Design review of a nanobody against an Actinomycetes ferritin

A helix-borne glutamate stood out at this site on ferritin, the iron-storage protein, because both CDR1 and CDR3 of the starting nanobody converged on it. All structures and binding outcomes described here were computed, and none was measured.

Target sequence: MKMSEDLEVGFGRQITREFGSAMLYRQLAIELELRDLPGMASWMRAHATEELGHADRLIAHLVARGNHPLIGDITVPSIKADNVTELFEIALEAEQEISEAIRELYRLAEEQGDIDSRPTIDWFISEQIEEEDTVGEIVGRLRMVEEDGSGLLRIDAELASSGA

Starting nanobody: QVQLQESGGGLVQAGGSLRLSCAASGRIHGIIIMGWYRQAPGKERELVATITDDGDTNYADSVRGRFTIARDNAKNTVYLQMNSLNPEDTAVYYCNAEKRGLVLGTISDYWGQGTQVTVSS

Predicted starting complex, target first:
């Protein structure tokens, strides 16, 4: 039933990263609000909420197995961005970091012979493919408009209506 | 995955000048410090100069006043202007970037392949 101590620590680190991702998305929303792009900001806030759900899914797995999830230290990085496209590029890179961390968690579970974690980790592998695809598409469209004001306002309106 | 590409090395006479460039590409968000190190034959790699994303600079004593590091954030490129070169500056010069993960929290170092600087008397 219980997972190994090494795997428990690995999941705890992943839980912490998911909460960190939520905080990063909240900071990105602030940056977009300050740039008068409330649709994009709303999209970021909705995505931050989804990341909290990711953390909860990991917590639920550990609790159901009789393990003790621990949330570690969270540091929100300083956002250094010259333009709107860079804010979404930061989000994309953060998703790529999470995807790599999920792959490492998968390898750890395999090394530990932990079969019961496979459905949970597989869900995250699939989720990360969709996360990278969604953010990547937005980055591509932002690159297309090259910071043109009307293009930015159009994408802002589209993201406001999609809700994530 | 940060890739660093150095350029601008070569042969120069003592007292001369060279300007090195290092362009960063790939997953560049989170780079907090860039800099130059050098390694002469038979010696350990040593710091030459660093610059933070806020523009704070640091120089080795041996190059202070002769070398200037600058950063073009729009191009993700750092430059090392090397003036008043002497034969003791002969080395392979390496670009370095330190990156903090956006959600991972770890600091990683990335290195270029190096560019040769040779100062003849």
């Amino acid at each position: 039933m219980k997972m190994s101590e090494d795997l428990e620590v690995g999941f705890g680190r992943q839980i912490t990263r998911e909460f960190g991702s939520a905080m990063l998305y909240r900071q990105l929303a602030i940056e977009l609000e300050l740039r008068d792009l409330p649709g994009m900001a709303s999209w970021m806030r909705a995505h931050a909420t989804e990341e909290l759900g990711h953390a909860d899914r990991l917590i639920a797995h550990l609790v159901a197995r009789g393990n003790h999830p621990l949330i570690g230290d969270i540091t929100v990085p300083s956002i250094k961005a010259d333009n709107v496209t860079e804010l979404f590029e930061i989000a994309l890179e953060a998703e790529q970091e999470i995807s790599e961390a999920i792959r490492e968690l998968y390898r750890l579970a395999e090394e530990q012979g932990d079969i019961d974690s496979r459905p949970t980790i597989d869900w995250f592998i699939s989720e990360q493919i969709e996360e990278e695809d969604t953010v990547g598409e937005i980055v591509g469209r932002l690159r297309m408009v090259e910071e043109d004001g009307s293009g930015l306002l159009r994408i802002d309106a589209e993201l406001a209506s999609s809700g994530a | 995955q940060v890739q660093l590409q150095e350029s601008g090395g070569g042969l120069v006479q003592a007292g001369g000048s060279l300007r090195l460039s290092c362009a960063a590409s790939g997953r560049i968000h989170g780079i907090i410090i860039m800099g130059w190190y050098r390694q002469a034959p038979g010696k350990e790699r040593e710091l030459v100069a660093t610059i933070t994303d806020d523009g704070d600079t640091n120089y080795a004593d041996s190059v202070r006043g002769r070398f200037t590091i600058a950063r073009d954030n729009a191009k993700n490129t750092v430059y090392l202007q090397m003036n008043s070169l002497n034969p003791e500056d002969t080395a392979v010069y390496y670009c370095n970037a330190e990156k903090r993960g956006l959600v991972l929290g770890t600091i990683s170092d990335y290195w270029g392949q190096g560019t040769q600087v040779t100062v003849s008397s």

Numbering runs sequentially along each chain, without an antibody scheme. That glutamate, target E93, lay among acidic E89, E97 and E100 and nonpolar I90, A94 and I98. Each round altered the parent sequence, meaning the best design up to that point.

Round 1 combined R27T and V103Q. Binder R27 had touched target E93 and Q96 and formed a salt bridge with E100, while V103 rested against target S21, E97 and I98. Predicted affinity fell sharply, and no reliable binding pose emerged. Losing the salt bridge or placing an amide beside target I98 could be responsible.

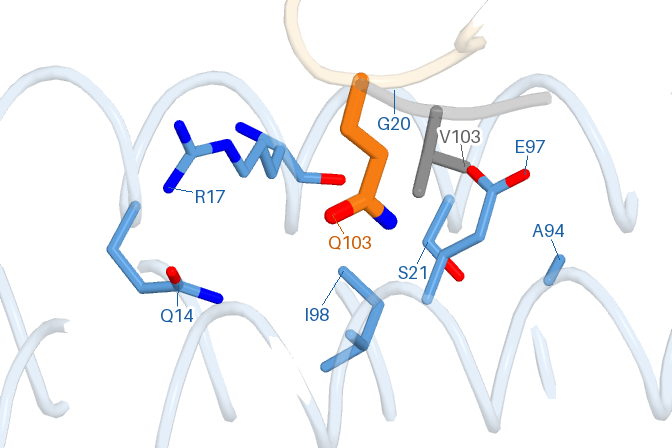
V103Q is overlaid on the parent pose near target S21, E97 and I98, with the old side chain gray, the new one orange and target residues blue. Here and below, any dashes link polar atoms that lie close in one sampled model; the text follows the consensus of the predictions, so the two can differ.

Round 2 introduced I28R, H29L and L102E. Binder I28 had grazed target E93, H29 lay against target E89, I90 and E93, and L102 covered target I90, E93 and A94. The variant scored far below the parent and could not be placed with confidence. A carboxylate probably suited this acid-rimmed nonpolar patch poorly, though its effect was not isolated.

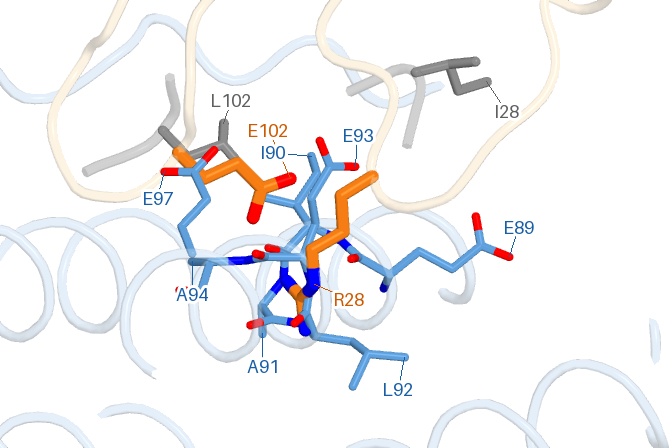
L102E and I28R are overlaid on the parent pose beside target I90, E93 and A94.

Round 3 paired I28L, at the fringe of the interface, with L104H, whose leucine had leaned on target R17 and E97. Predicted binding was greatly reduced, with no dependable pose. Histidine may have been too polar a replacement, but either substitution could have contributed.

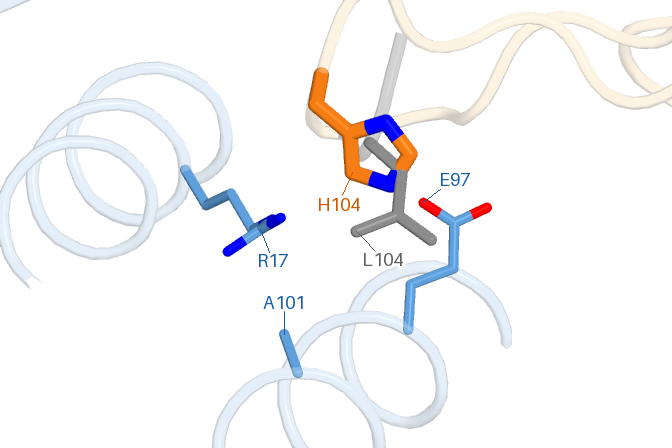
L104H is shown with target R17, E97 and A101.

Round 4 tested I28T alone, replacing a residue that only brushed target E93. It underperformed in silico. Threonine kept that faint contact, but binder R27 lost its salt bridge to target E100, and L104 its backbone hydrogen bond to target E97, suggesting an indirect effect on loop positioning.

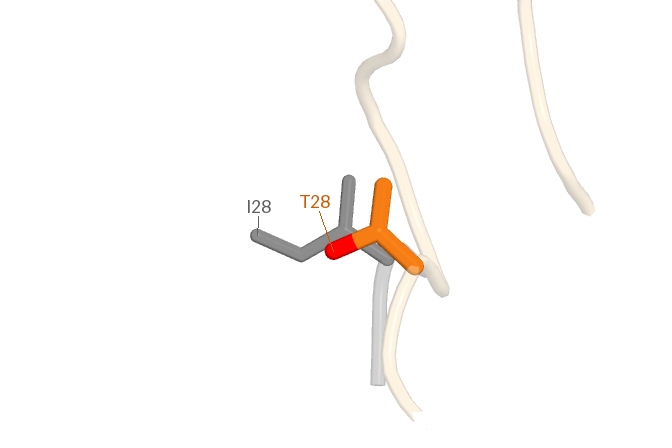
I28T is shown with no target residue close enough to draw.

Round 5 made L102R and L104R, replacing the leucines that met target I90 and R17, respectively. Predicted affinity fell steeply, and the pose became uncertain. Despite the nearby glutamates, positive charge apparently could not stand in for nonpolar packing, and target R17 may have repelled it.

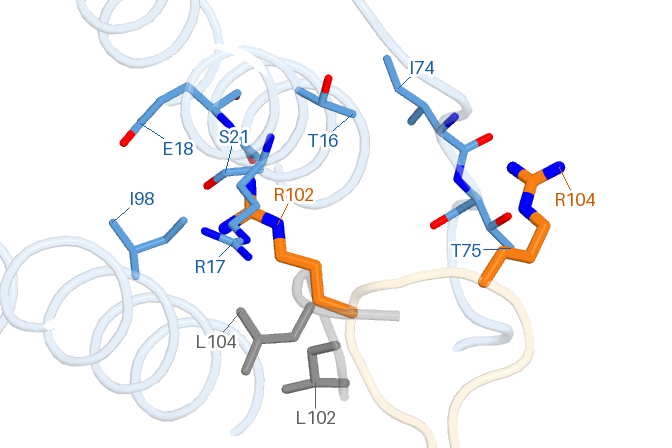
L102R and L104R are overlaid on the parent pose near target R17, S21 and I74.

In round 6, R27K changed the partner of target E100, and L102P changed a residue whose backbone hydrogen-bonded to target E97. The pair was predicted to diminish binding severely and gave no convincing complex. Proline lacks a backbone NH to donate, a plausible cause, although lysine may share the blame.

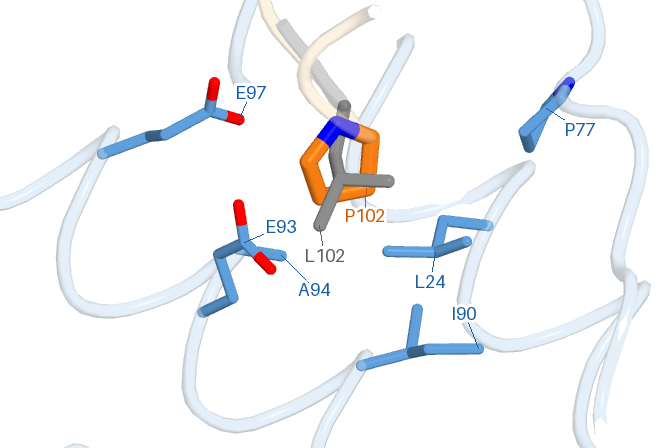
L102P is shown with target I90, E93, A94 and E97.

Round 7 made only L102I, over target I90, E93 and A94. It scored below the parent. Isoleucine retained those contacts and reached target L24, while binder D53 gained a salt bridge to target K80, so the contacts do not explain the decline.

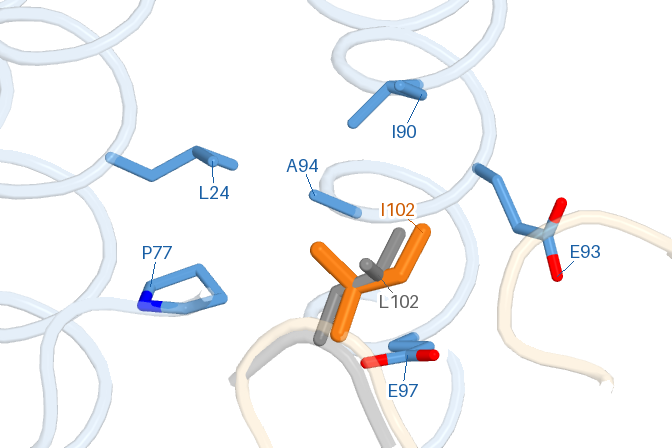
L102I is shown among target L24, I90, E93 and A94.

Round 8 brought together R27K, D54W and L102N. Binder R27 and D54 had paired with target E100 and K80, respectively, and L102 had covered target I90. Predicted binding was much reduced, leaving no trustworthy pose. Removing the aspartate's charge and the leucine's nonpolar surface were both plausible costs.

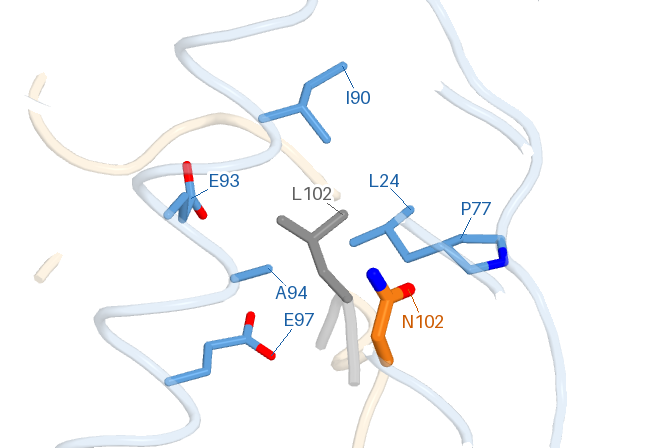
L102N is overlaid on the parent pose near target L24, I90 and A94.

Round 9 joined D54G, at the salt bridge to target K80, with L102Y, over target I90 and A94. The design underperformed in silico. Glycine made no lasting contact, and tyrosine reached target L24 and P77 but left A94. Binder H29 gained hydrogen bonds to target K80 and E86, while binder R27 lost its packing and salt bridge. The losses presumably outweighed the gains.

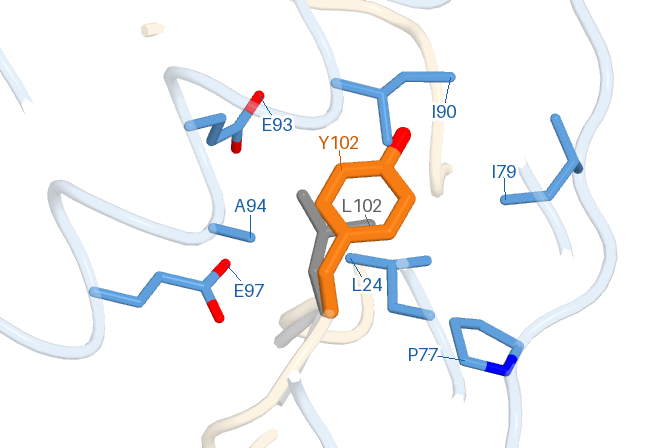
L102Y is shown with target L24, P77, I90 and E93.

Round 10 applied R27I, I28E and D54N, replacing the partners of target E100 and K80 and a marginal neighbor of target E93. It scored far below the parent, with no settled pose. Removing salt bridges while adding negative charge near an acidic helix probably spoiled the electrostatic match.

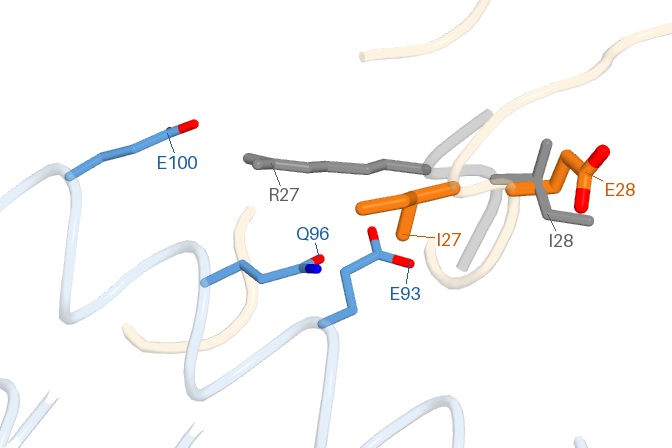
R27I and I28E are overlaid on the parent pose beside target E93, Q96 and E100.

Round 11 tested V103Y, where valine had nestled among target S21, E97 and I98. Predicted affinity fell drastically, and the binder could not be positioned reliably. The space likely accommodated a small branched side chain but not an aromatic ring.

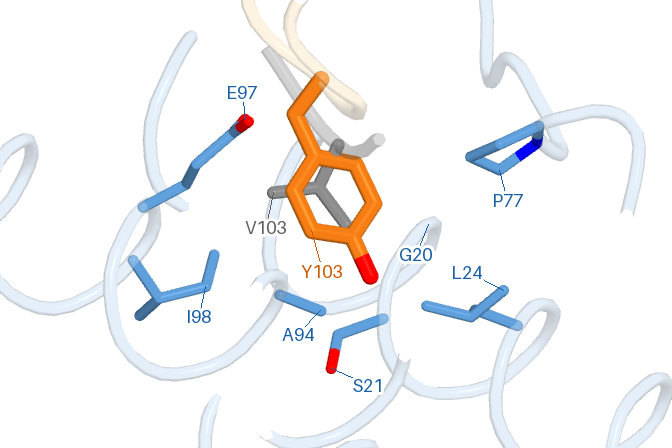
V103Y is shown with target G20, S21, E97 and I98.

Round 12 combined L104I and T106E. The leucine had touched target R17 and E97, whereas the threonine had no steady partner. Predicted binding was improved, and this became the parent sequence. In a shifted pose, binder I104 lay along target D73, I74 and T75 with backbone hydrogen bonds, and E106 formed salt bridges with target R13 and R17. These gains apparently outweighed placing E106 near like-charged target E97, losing the salt bridge from binder R27, and lifting L102 off target I90 and E93.

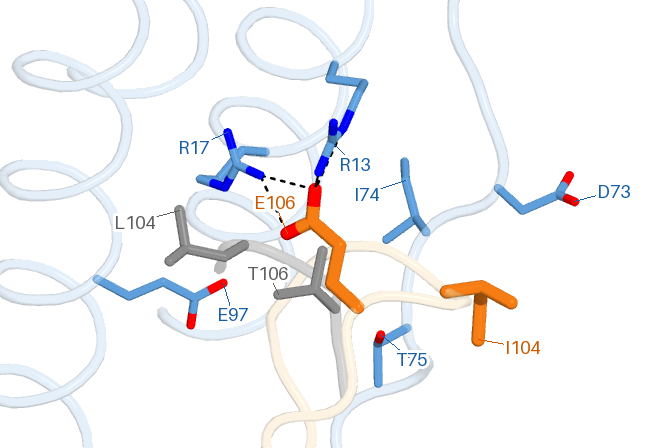
L104I and T106E are shown near target R13, R17, D73 and T75, with the old binder overlaid on the new pose.

Round 13 introduced R27W, I28T and G101S. Binder R27 still touched target E93 and Q96, while the backbones of I28 and G101 bonded to target E93 and T75, respectively. The trio outperformed the parent in silico and was carried forward. Tryptophan spread across target E93, Q96, E97 and E100, threonine kept the backbone bond, and serine hydrogen-bonded to target E97. Binder L102 also settled back onto target I90, E93 and A94. Broader packing may have helped, but credit cannot be divided, and I28T alone had been unfavorable earlier.

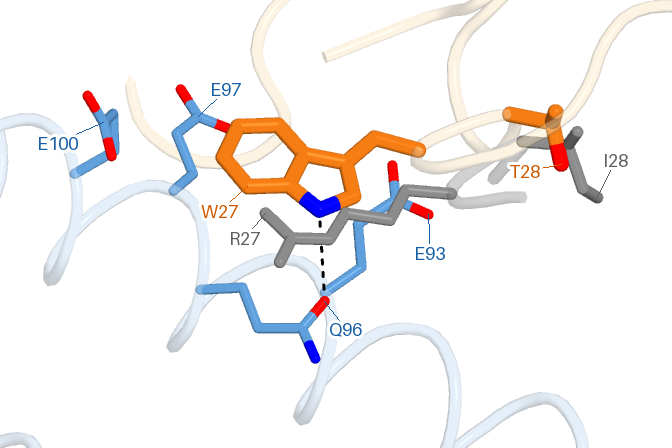
R27W and I28T are shown with target E93, Q96, E97 and E100.

Round 14 made W27Y, exchanging the ring that spanned target E93 to E100. Predicted affinity fell. Tyrosine still met target E93 and Q96 but lost E97, E100 and the hydrogen bond to Q96, suggesting that the larger indole's reach mattered.

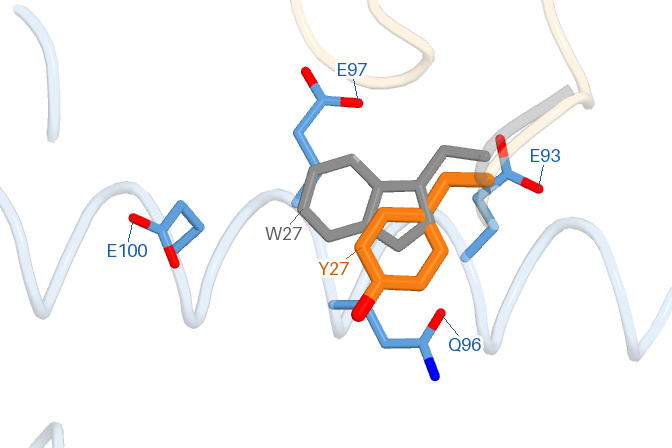
W27Y is shown beside target E93, Q96, E97 and E100.

Round 15 tested K99R, at a lysine paired with target E93. The substitution was predicted to boost binding and was retained. Arginine bridged both target E93 and E97, and the backbone of binder G30 gained a hydrogen bond to target E93. The broad guanidinium group probably served neighboring carboxylates better than lysine's amine did.

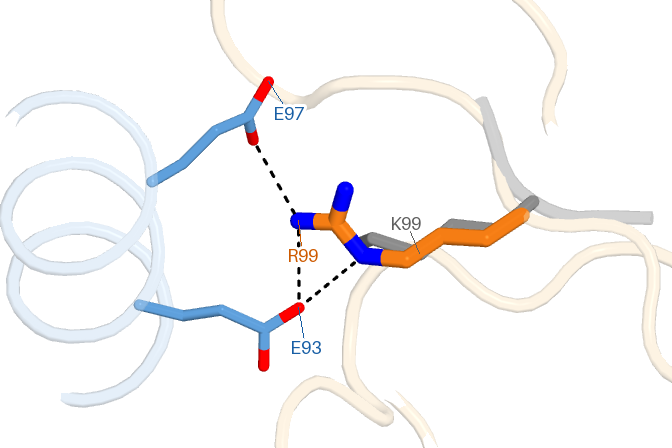
K99R is shown with target E93 and E97.

Round 16 paired L102F with G105A. The leucine had covered target I90, E93 and A94 and bonded to E97 through its backbone, while the glycine skimmed target T75. Predicted affinity rose, and both substitutions entered the parent sequence. Phenylalanine rested on target L24 and I90, giving up the other contacts, and alanine's backbone bonded to target D73 and T75. Better nonpolar packing, firmer pairing with the target loop, or both could explain the gain.

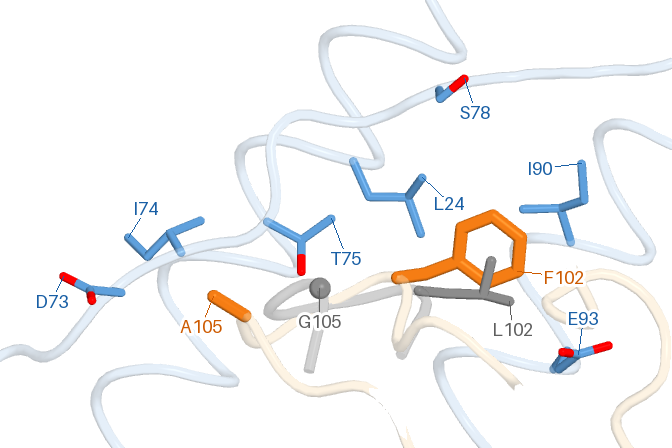
L102F and G105A are shown with target L24, D73, T75 and I90.

Round 17 applied W27V, H29N and F102Y. The tryptophan had spanned target E93 to E100, the histidine had met target E86, E89, I90 and E93, and the phenylalanine had touched target L24 and I90. The variant underperformed badly in silico. Valine scarcely reached target E93, asparagine kept only target I90 while bonding to the K80 backbone, and tyrosine traded target L24 for E93, A94 and E97. Binder D53 and D54 lost their salt bridges to target K80. Shrinking the CDR1 side chains likely contributed.

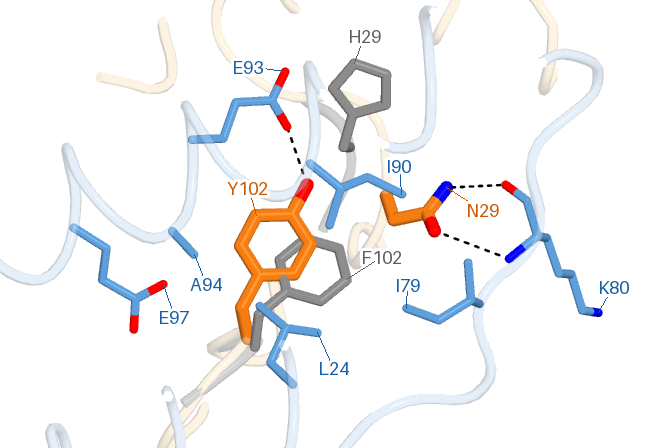
F102Y and H29N are shown with target L24, K80, I90 and E93.

Round 18 made G26R, at a glycine in glancing contact with target E93. Predicted binding was reduced. Arginine found no stable partner, and binder H29 lost its packing against target E93, perhaps because the loop needed glycine's flexibility.

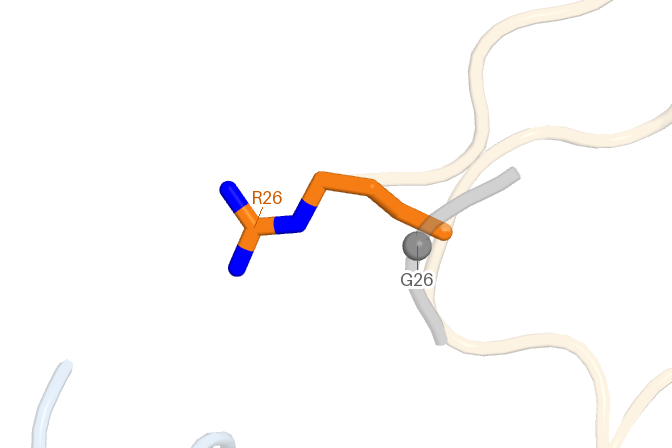
G26R is shown without any target residue near enough to draw.

The best design came from round 16 and scored far above the starting nanobody, with a confidently predicted interface. It carried R27W, I28T, K99R, G101S, L102F, L104I, G105A and T106E.

Final sequence: QVQLQESGGGLVQAGGSLRLSCAASGWTHGIIIMGWYRQAPGKERELVATITDDGDTNYADSVRGRFTIARDNAKNTVYLQMNSLNPEDTAVYYCNAERRSFVIAEISDYWGQGTQVTVSS

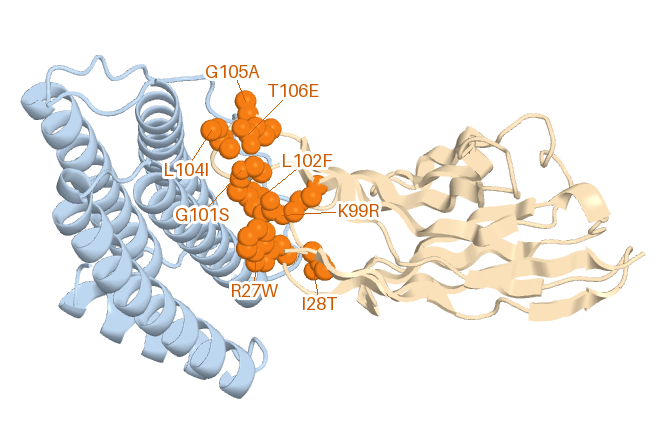
The final complex shows the target in pale blue and the binder in pale orange, with substituted side chains as orange spheres.

The predictions favor a binder that covers the target's acidic helix with tryptophan at position 27 and histidine at 29, offers the backbone of 28 and 30 to target E93, and bridges target E93 and E97 with arginine at 99. In CDR3, they favor phenylalanine at 102 against target L24 and I90, compact valine at 103 beside target S21 and I98, and isoleucine at 104, with small residues at 101 and 105 whose backbones meet the target loop around T75. Acidic side chains fit where they have basic partners: binder 53 and 54 with target K80, and binder 106 with target R13. Several of these preferences rest on combined substitutions or modelled contacts alone. The predictions argue against a smaller replacement for binder W27, arginine at 26, a bulky ring at 103 and, less separably, charged or polar residues at 102 to 104, proline at 102 or loss of the charge at 54.